# Side-chain chemistry at a helical site on 5-carboxymethyl-2-hydroxymuconate isomerase

A helical protein surface that mixes aliphatic side chains with amides, hydroxyls and carboxylates poses a chemical problem: a binder must cover the nonpolar patches without stranding the polar groups beside them. Such a site, on 5-carboxymethyl-2-hydroxymuconate isomerase from Acinetobacter, was the target of a 117-residue nanobody. All structures and outcomes described here were predicted by a model, and none was measured.

Target sequence: MPHVQVEYSANIQSLDKIGLLKQINQALITTGLVQAQDVKTRITANLDYVIGLGDTSQGYIHVQLSILSGRNETEKALLQDQVLIALQEFQAAAPQKLQVQLSSELIEMSKQFYRKAVVEIA

Starting nanobody: QVQLVESGGGLVQAGGSLRLSCAASGITVSKFAMAWYRQDPGKQRALVARILKGDYTRYDDSVKGRFTISRDNAKNTVHLQMNSLKPEDTAVYYCNAISLRSGKEYWGQGTQVTVSS

Folding the sequences together gives this model.
């Protein structure tokens, strides 16, 4: 059950957040390794951050992809790489020229210690 | 207008090879997830091979090691190299494109592959 957390440095202004989340989800779904209804993706702007020694000409977008254990190394690499490729197409503006560092991290959640339920609310 | 036009199908003896081509217009193949599907009479289309952005590939287990999907971005084409063909590979093969931005899906008209024993 993929859980996806995106965080970015707030100096990346006017980021198309929902568009980016949708592109990440589409990239994951198109691998055939995850089901659309299972992917949950969220994004947070980091207002307080430091890159290196305080270089204001840089920004970052980092994705943590959490998936259940049991996939082989090739499948995990594919998911990681497709997320990174999707990140490269982010759309935003910045008040100055900005070098944006992009990263994708994969974390395995143990099947043994994962629980899911569905509840309907009115 | 998005068009996907398949070519390269035909009749071949078992153990032979074919190379399918999909010429795309109205889309850029490097920006899409491209795939080959097959359809047997009376059945749903089944994925044979997919090539994702960054040239990452996925294959149905029955064709691994025998088929290779590739793309030529300069010619805006996608290929399926089909080696060591078997009679069970006989089907209509379709080119497929999925937009990673919108999820829109496009299909070609298909090309017949027939493998005789």
């Amino acid at each position: 059950m993929p859980h996806v957390q995106v965080e970015y440095s707030a100096n990346i202004q006017s980021l198309d957040k929902i568009g980016l989340l949708k592109q990440i989800n589409q990239a994951l779904i198109t691998t055939g390794l995850v089901q659309a209804q299972d992917v949950k993706t969220r994004i947070t702007a980091n207002l307080d951050y430091v890159i290196g020694l305080g270089d204001t000409s840089q920004g970052y977008i980092h994705v943590q992809l959490s998936i259940l254990s049991g996939r082989n190394e090739t499948e995990k690499a594919l998911l990681q790489d497709q997320v990174l490729i999707a990140l490269q197409e982010f759309q935003a503006a910045a008040p100055q020229k900005l070098q944006v560092q992009l990263s994708s991290e994969l974390i395995e959640m143990s099947k043994q210690f994962y629980r899911k339920a569905v509840v309907e609310i009115a | 207008q998005v068009q996907l036009v398949e070519s390269g199908g035909g009749l071949v003896q078992a153990g032979g090879s074919l190379r399918l081509s999909c010429a795309a217009s109205g889309i850029t193949v490097s920006k899409f997830a491209m795939a080959w599907y097959r359809q047997d009479p009376g059945k749903q289309r089944a994925l044979v091979a997919r090539i994702l952005k960054g040239d990452y590939t996925r294959y149905d287990d029955s064709v691994k090691g025998r088929f290779t999907i590739s793309r030529d971005n300069a010619k805006n084409t996608v290929h399926l190299q089909m080696n060591s063909l078997k009679p069970e590979d006989t089907a209509v093969y379709y080119c497929n494109a999925i937009s990673l931005r919108s999820g829109k899906e496009y299909w070609g008209q298909g090309t017949q592959v027939t493998v005789s024993s």

Residues are numbered sequentially along each chain, without an antibody numbering scheme. At each step a script mutated the parent, meaning the best design so far. The mutated binder positions lay in CDR1 (31 and 33), CDR2 (50 to 58) and CDR3 (98 to 102).

## 1. R50I and L100K

Binder Arg50 grazed target Thr30, while binder Leu100 packed against target Gln26 and Thr30. Together, R50I and L100K were predicted to hurt binding severely. No reliable pose emerged. Placing a charge on a packing surface may have been costly, although the loss of Arg50 could also have mattered.

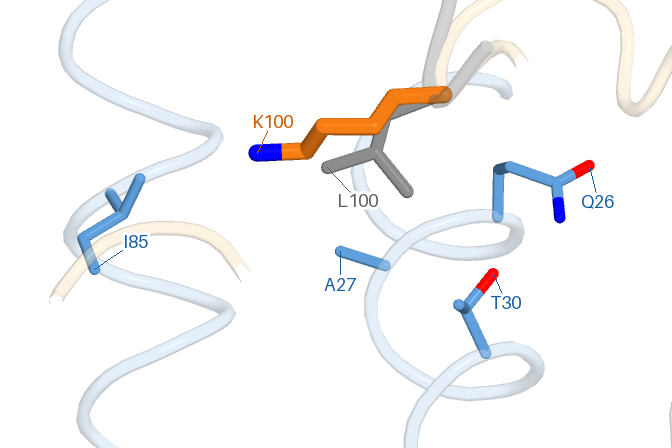
L100K laid onto the parent's pose near target Gln26, Ala27 and Thr30, with the old side chain gray, the new one orange and target residues blue. Only one of the repeated predictions is pictured each time, with dashes for its possible hydrogen bonds; some don't hold up in repeat predictions, and the text doesn't count them.

## 2. A33L, R58I and R101Q

Binder Ala33 brushed target Thr30. Binder Arg58 hydrogen-bonded to the backbone of target Thr31 and lay against target Leu33 and Leu78, while binder Arg101 hydrogen-bonded to target Gln23 and formed a salt bridge with Glu89. One would expect this variant to bind far more weakly than the parent. It could not be placed with confidence, and the cost could not be divided among the mutations.

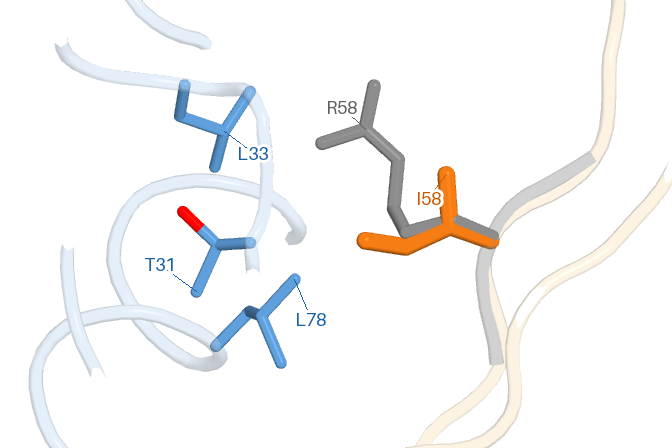
R58I superimposed on the parent's pose beside target Thr31, Leu33 and Leu78.

## 3. S99H and R101Y

Binder Ser99 lightly touched target Gln26, and binder Arg101 engaged target Gln23 and Glu89. For predicted binding, S99H with R101Y was strongly detrimental. The pose became uncertain, perhaps because the loop accommodated two new rings poorly while losing a salt bridge.

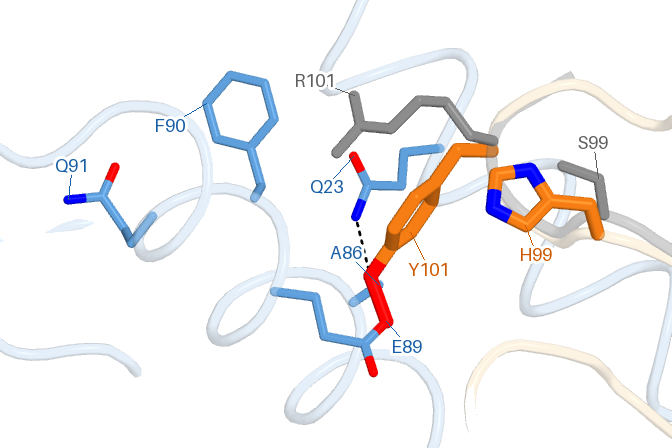
R101Y and S99H with target Gln23, Ala86, Glu89 and Phe90.

## 4. R58F and R101K

These mutations replaced the binder arginines that reached the backbone of target Thr31 and the side chains of target Gln23 and Glu89. The pair was predicted to hurt binding greatly, and no dependable pose resulted. Lysine preserved the charge at 101, so the cause may have been its different hydrogen-bonding geometry or the rigid ring at 58.

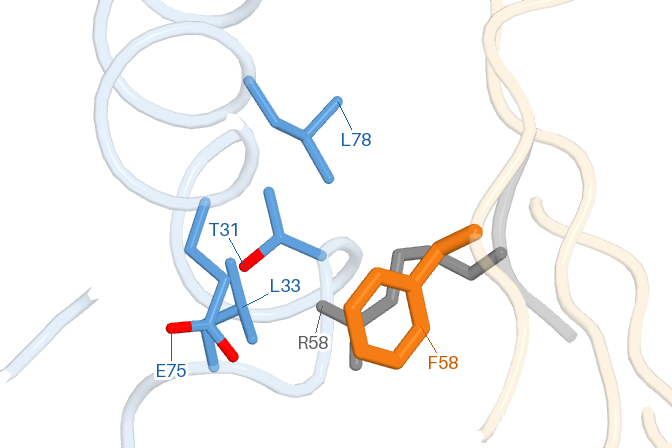
R58F near target Thr31, Leu33 and Leu78.

## 5. L52V and I98V

Binder Leu52 rested on target Thr30, Thr31, Leu78 and Gln82, whereas binder Ile98 only skimmed target Gln26 and Thr30. One would expect the shortened variant to bind much more weakly. Its placement was unresolved. Leu52 spanned both stretches of helix, and valine plausibly fell short of doing so.

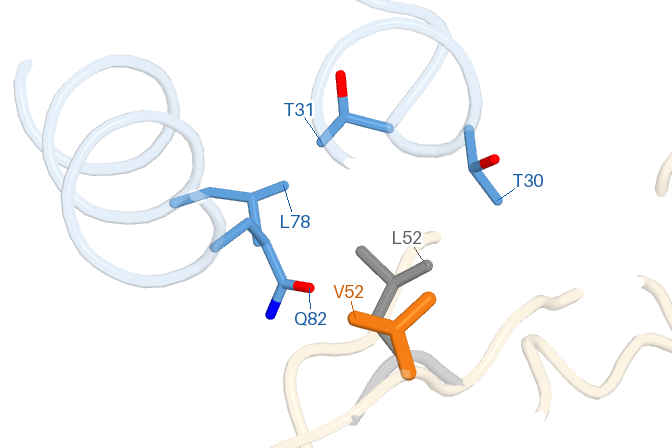
L52V laid onto the parent's pose among target Thr30, Thr31, Leu78 and Gln82.

## 6. R58I and L100M

Binder Arg58 contacted target Thr31, Leu33 and Leu78, and binder Leu100 covered target Gln26 and Thr30. As far as predicted binding went, the combination was beneficial, and it became the parent.

Ile58 packed on target Thr31 and Leu78 without the former hydrogen bond, while binder Leu52 lost contact with Leu78. Met100 kept leucine's partners and added target Ala27, suggesting that a flexible, unbranched chain followed the helix more closely. Neither mutation could be credited alone, but R58I evidently did not preclude a good result.

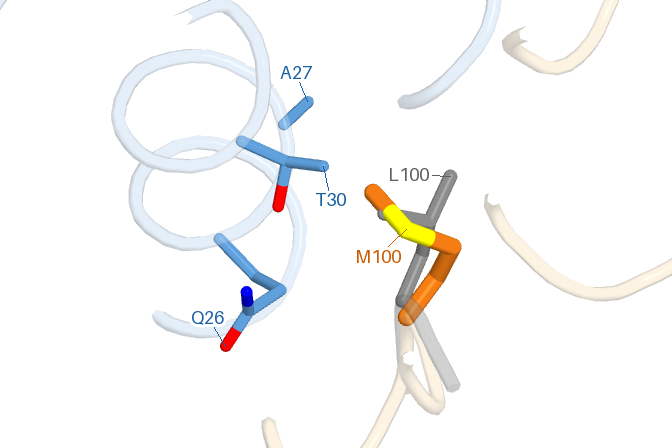
L100M against target Gln26, Ala27 and Thr30.

## 7. K53R and Y56W

Binder Lys53 made a backbone hydrogen bond to target Gln82 and a salt bridge to Glu89. Binder Tyr56 packed on target Leu78, Asp81 and Ile85 and hydrogen-bonded to Asp81. The two mutations were predicted to help binding greatly, and both were carried forward.

Arg53 preserved lysine's interactions and added packing on target Ile85 and Glu89. Trp56 traded target Ile85 for Ala77 while retaining Leu78 and the bond to Asp81. The gain probably came from covering more surface without sacrificing polar partners, since an indole, like a phenol, can donate a hydrogen bond.

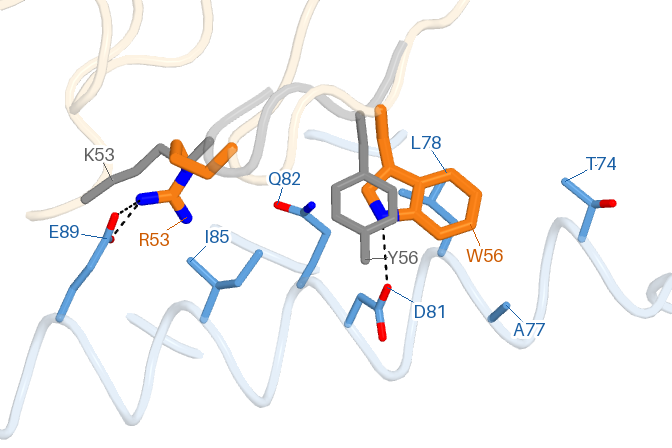
Y56W and K53R with target Ala77, Leu78, Asp81, Gln82, Ile85 and Glu89.

## 8. G54A and R101L

Binder Gly54 grazed target Ile85, and binder Arg101 by now only packed on target Gln23. One would expect G54A with R101L to bind far more weakly than the parent. Ala54 and Leu101 made the same contacts as their predecessors, leaving the loss unexplained. One possibility was that CDR2 needed glycine's backbone freedom.

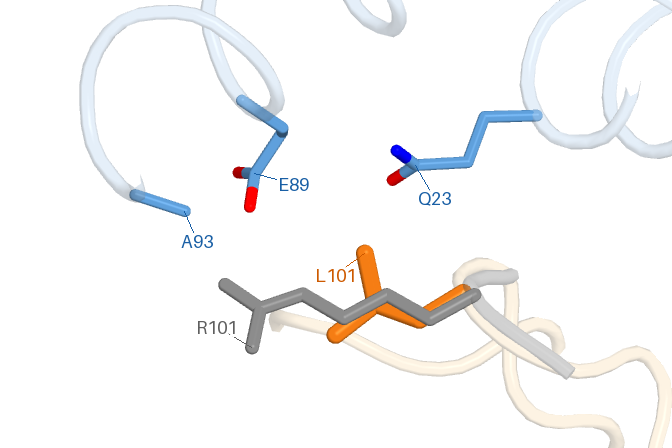
R101L near target Gln23, Glu89 and Ala93.

## 9. L52D, S99G and R101K

Binder Leu52 packed on target Thr30, Thr31 and Gln82, binder Ser99 brushed target Gln26, and binder Arg101 leaned on target Gln23. In terms of modelled binding, the set was highly detrimental. No trustworthy pose remained. Burying a carboxylate in place of leucine was a likely cause, though it was not tested alone.

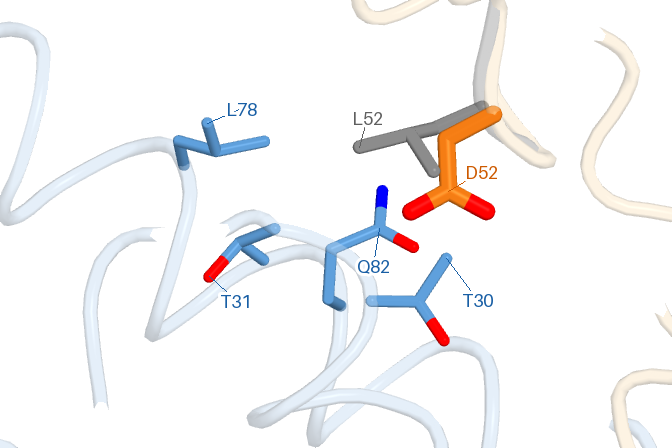
L52D superimposed on the parent's pose among target Thr30, Thr31, Leu78 and Gln82.

## 10. L52F, R53P and S99P

Binder Leu52 bridged the target helices, binder Arg53 engaged target Gln82, Ile85 and Glu89, and binder Ser99 skimmed target Gln26. These mutations were predicted to hurt binding badly, and the pose was indeterminate. Proline lacks both a backbone NH and a charge, so it probably could not stand in for Arg53. Phenylalanine may also have crowded the interface.

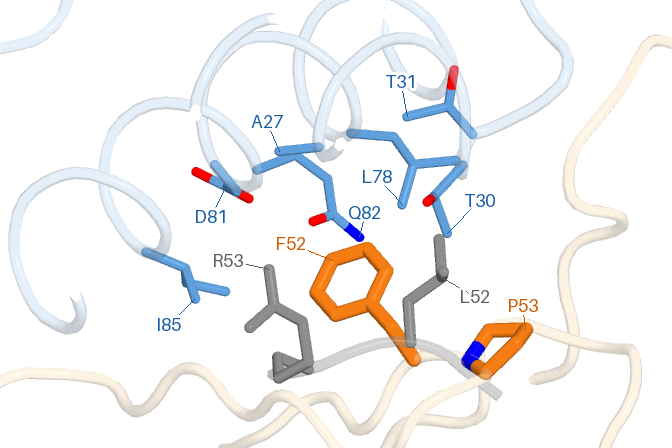
L52F and R53P with target Thr30, Thr31, Leu78, Gln82 and Ile85.

## 11. W56Y and R101S

Binder Trp56 covered target Ala77, Leu78 and Asp81, and binder Arg101 lay against target Gln23. One would expect this variant to bind much more weakly. Tyr56 still hydrogen-bonded to Asp81 but missed Ala77, and Ser101 made no stable contact. Binder Ala33 gained packing on target Thr30, which apparently did not offset the reduced coverage at both mutated positions.

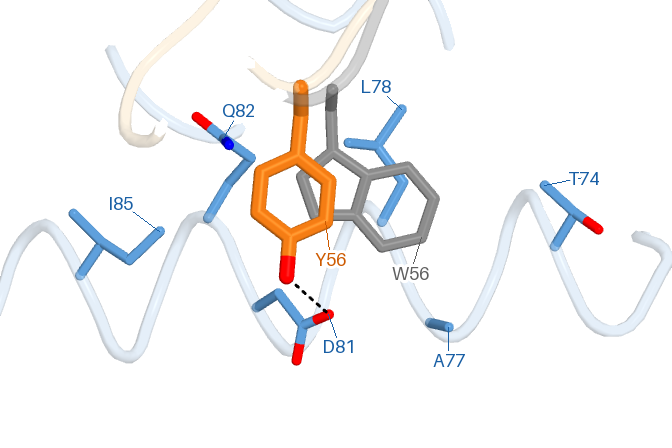
W56Y beside target Ala77, Leu78 and Asp81.

## 12. L52I, I98L and S99D

Binder Leu52 rested on target Thr30, Thr31 and Gln82. Binder Ile98 and Ser99 both grazed target Gln26, the former also brushing Thr30. For predicted binding, the combination was strongly detrimental.

Ile52 lost target Thr30, although binder Arg50 gained a hydrogen bond to its backbone. Leu98 packed on target Gln26, and Asp99 remained marginal. Leucine's exact shape may have mattered at 52, or the new charge at 99 may have been unfavorable.

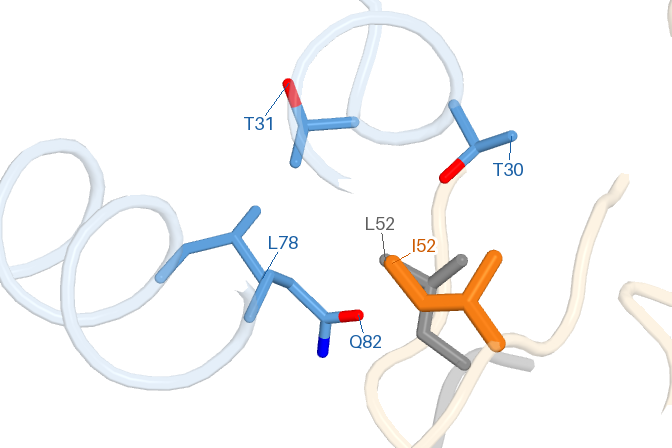
L52I among target Thr30, Thr31, Leu78 and Gln82.

## 13. G54P and S99T

Binder Gly54 and Ser99 made only glancing contact with target Ile85 and Gln26, respectively. Replacing them was predicted to hurt binding severely. The contacts were unchanged and offered no explanation. As in step 8, a restricted backbone at 54 may have strained CDR2.

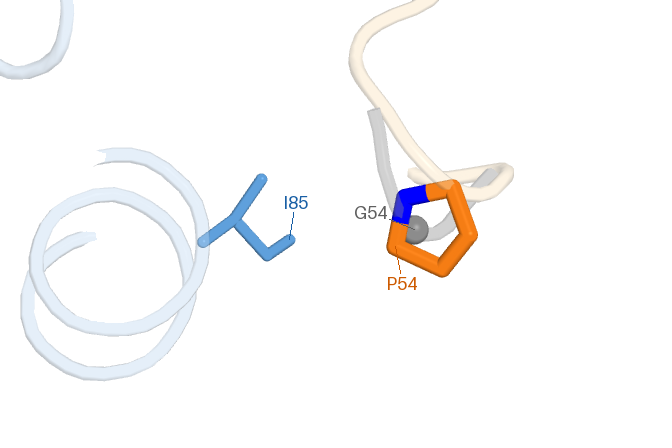
G54P next to target Ile85.

## 14. K31R, R101V and S102T

Binder Lys31 and Ser102 had no persistent target contact, while binder Arg101 packed on target Gln23. One would expect this variant to bind more tightly than the parent, which it replaced.

Arg31 formed a salt bridge with target Glu89, which binder Arg53 no longer engaged. Val101 kept the packing on target Gln23, and Thr102 brushed target Gln26. Arginine's longer reach may have let CDR1 take over the charge pairing, although the mutations' contributions were not separated.

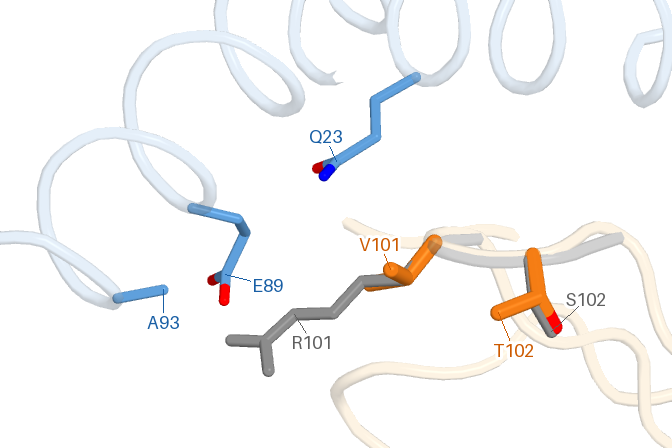
R101V and S102T near target Gln23, Glu89 and Ala93.

## 15. L52G and R53Y

Binder Leu52 packed on target Thr30, Thr31 and Gln82, and binder Arg53 lay on target Ile85 with its backbone bonded to Gln82. As far as computed binding went, this pair was highly detrimental. No convincing pose was found. Removing the leucine side chain probably left a gap that the neighboring tyrosine could not fill.

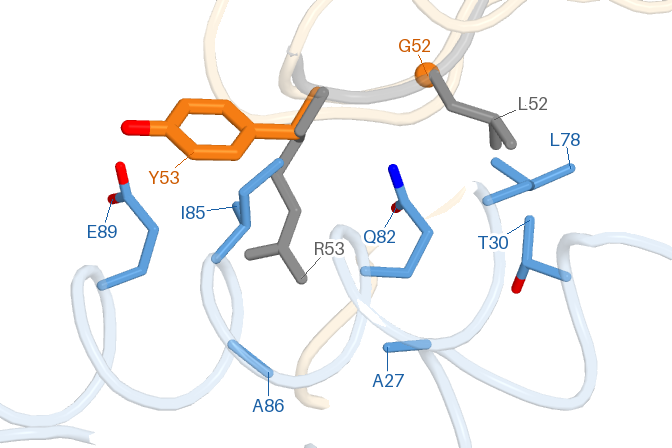
R53Y and L52G laid onto the parent's pose near target Thr30, Gln82, Ile85 and Glu89.

## 16. R31K and M100L

Binder Arg31 paired with target Glu89, and binder Met100 covered target Gln26, Ala27 and Thr30. Reverting both was predicted to hurt binding greatly. Lys31 made no lasting contact, and Leu100 retained only Thr30. Binder Arg53 recovered target Glu89 and binder Ile58 packed on target Leu78 again, apparently without compensating. This supported a role for Arg31, Met100 or both.

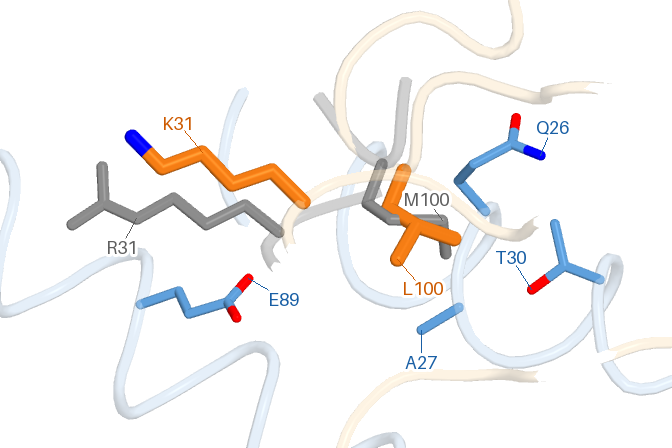
M100L and R31K with target Gln26, Ala27, Thr30 and Glu89.

## 17. I98V and T102V

Binder Ile98 skimmed target Gln26 and Thr30, and binder Thr102 skimmed Gln26. One would expect this variant to bind about as tightly as the parent, which was retained. Both valines merely grazed target Gln26, consistent with peripheral positions that tolerated conservative changes. In hindsight, L52V was the likelier liability in step 5.

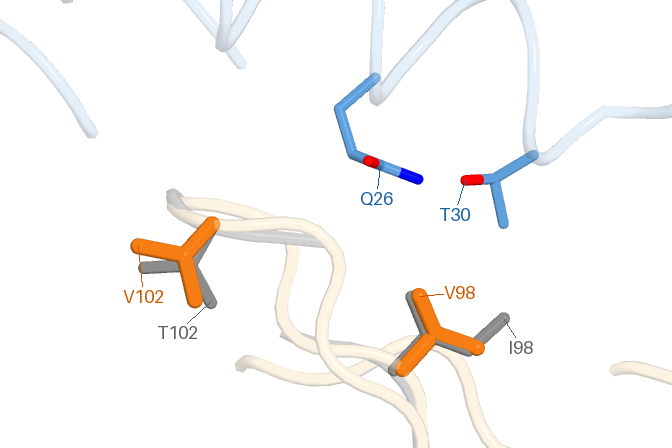
I98V and T102V beside target Gln26 and Thr30.

## 18. A33V, M100L and V101R

Binder Ala33 brushed target Thr30, binder Met100 covered target Gln26, Ala27 and Thr30, and binder Val101 packed on target Gln23. For predicted binding, the set was detrimental.

Val33 packed on Thr30, but Leu100 lost it, and Arg101 only grazed Gln23. Binder Arg50 gained a hydrogen bond to the backbone of target Thr30, and binder Arg53 a salt bridge to target Glu89. Looser CDR3 packing may have outweighed these additions.

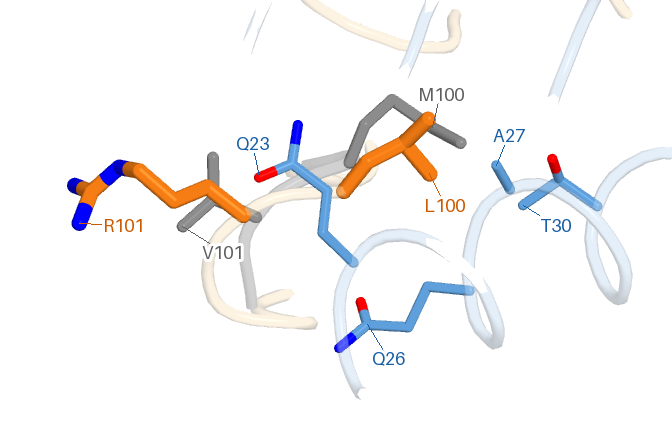
M100L and V101R with target Gln23, Gln26, Ala27 and Thr30.

## The resulting design and the requirements of the site

The best design came from step 14 and carried K31R, K53R, Y56W, R58I, L100M, R101V and S102T. It had a confidently modelled interface and was predicted to bind far better than the starting nanobody.

Final nanobody: QVQLVESGGGLVQAGGSLRLSCAASGITVSRFAMAWYRQDPGKQRALVARILRGDWTIYDDSVKGRFTISRDNAKNTVHLQMNSLKPEDTAVYYCNAISMVTGKEYWGQGTQVTVSS

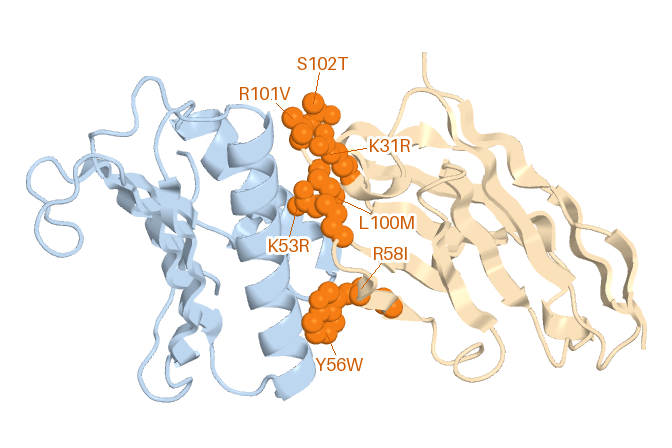
The final complex, with the target pale blue, the binder pale orange and side chains that differ from the start shown as orange spheres.

Because mutations always came in groups, preferences at single positions remain inferences. In CDR2, the predictions favored leucine at 52 to span target Thr30, Thr31 and Gln82, and arginine at 53 to cover target Ile85 while its backbone bonded to Gln82. They favored tryptophan at 56, a broad ring that covered target Ala77 and Leu78 and hydrogen-bonded to Asp81, with aliphatic Ile58 against target Thr31.

In CDR3, they favored flexible, nonpolar methionine at 100 along target Gln26, Ala27 and Thr30, with compact valine at 101 against target Gln23. In CDR1, arginine at 31 supplied a long cationic partner for target Glu89.

The predictions argued against replacing binder Leu52, Gly54 or Ser99, as every variant that did so fared far worse, and against burying charge or introducing proline in the contact loops. Overall, they favored close packing across the helices, with polar partners kept for target Asp81, Gln82 and Glu89.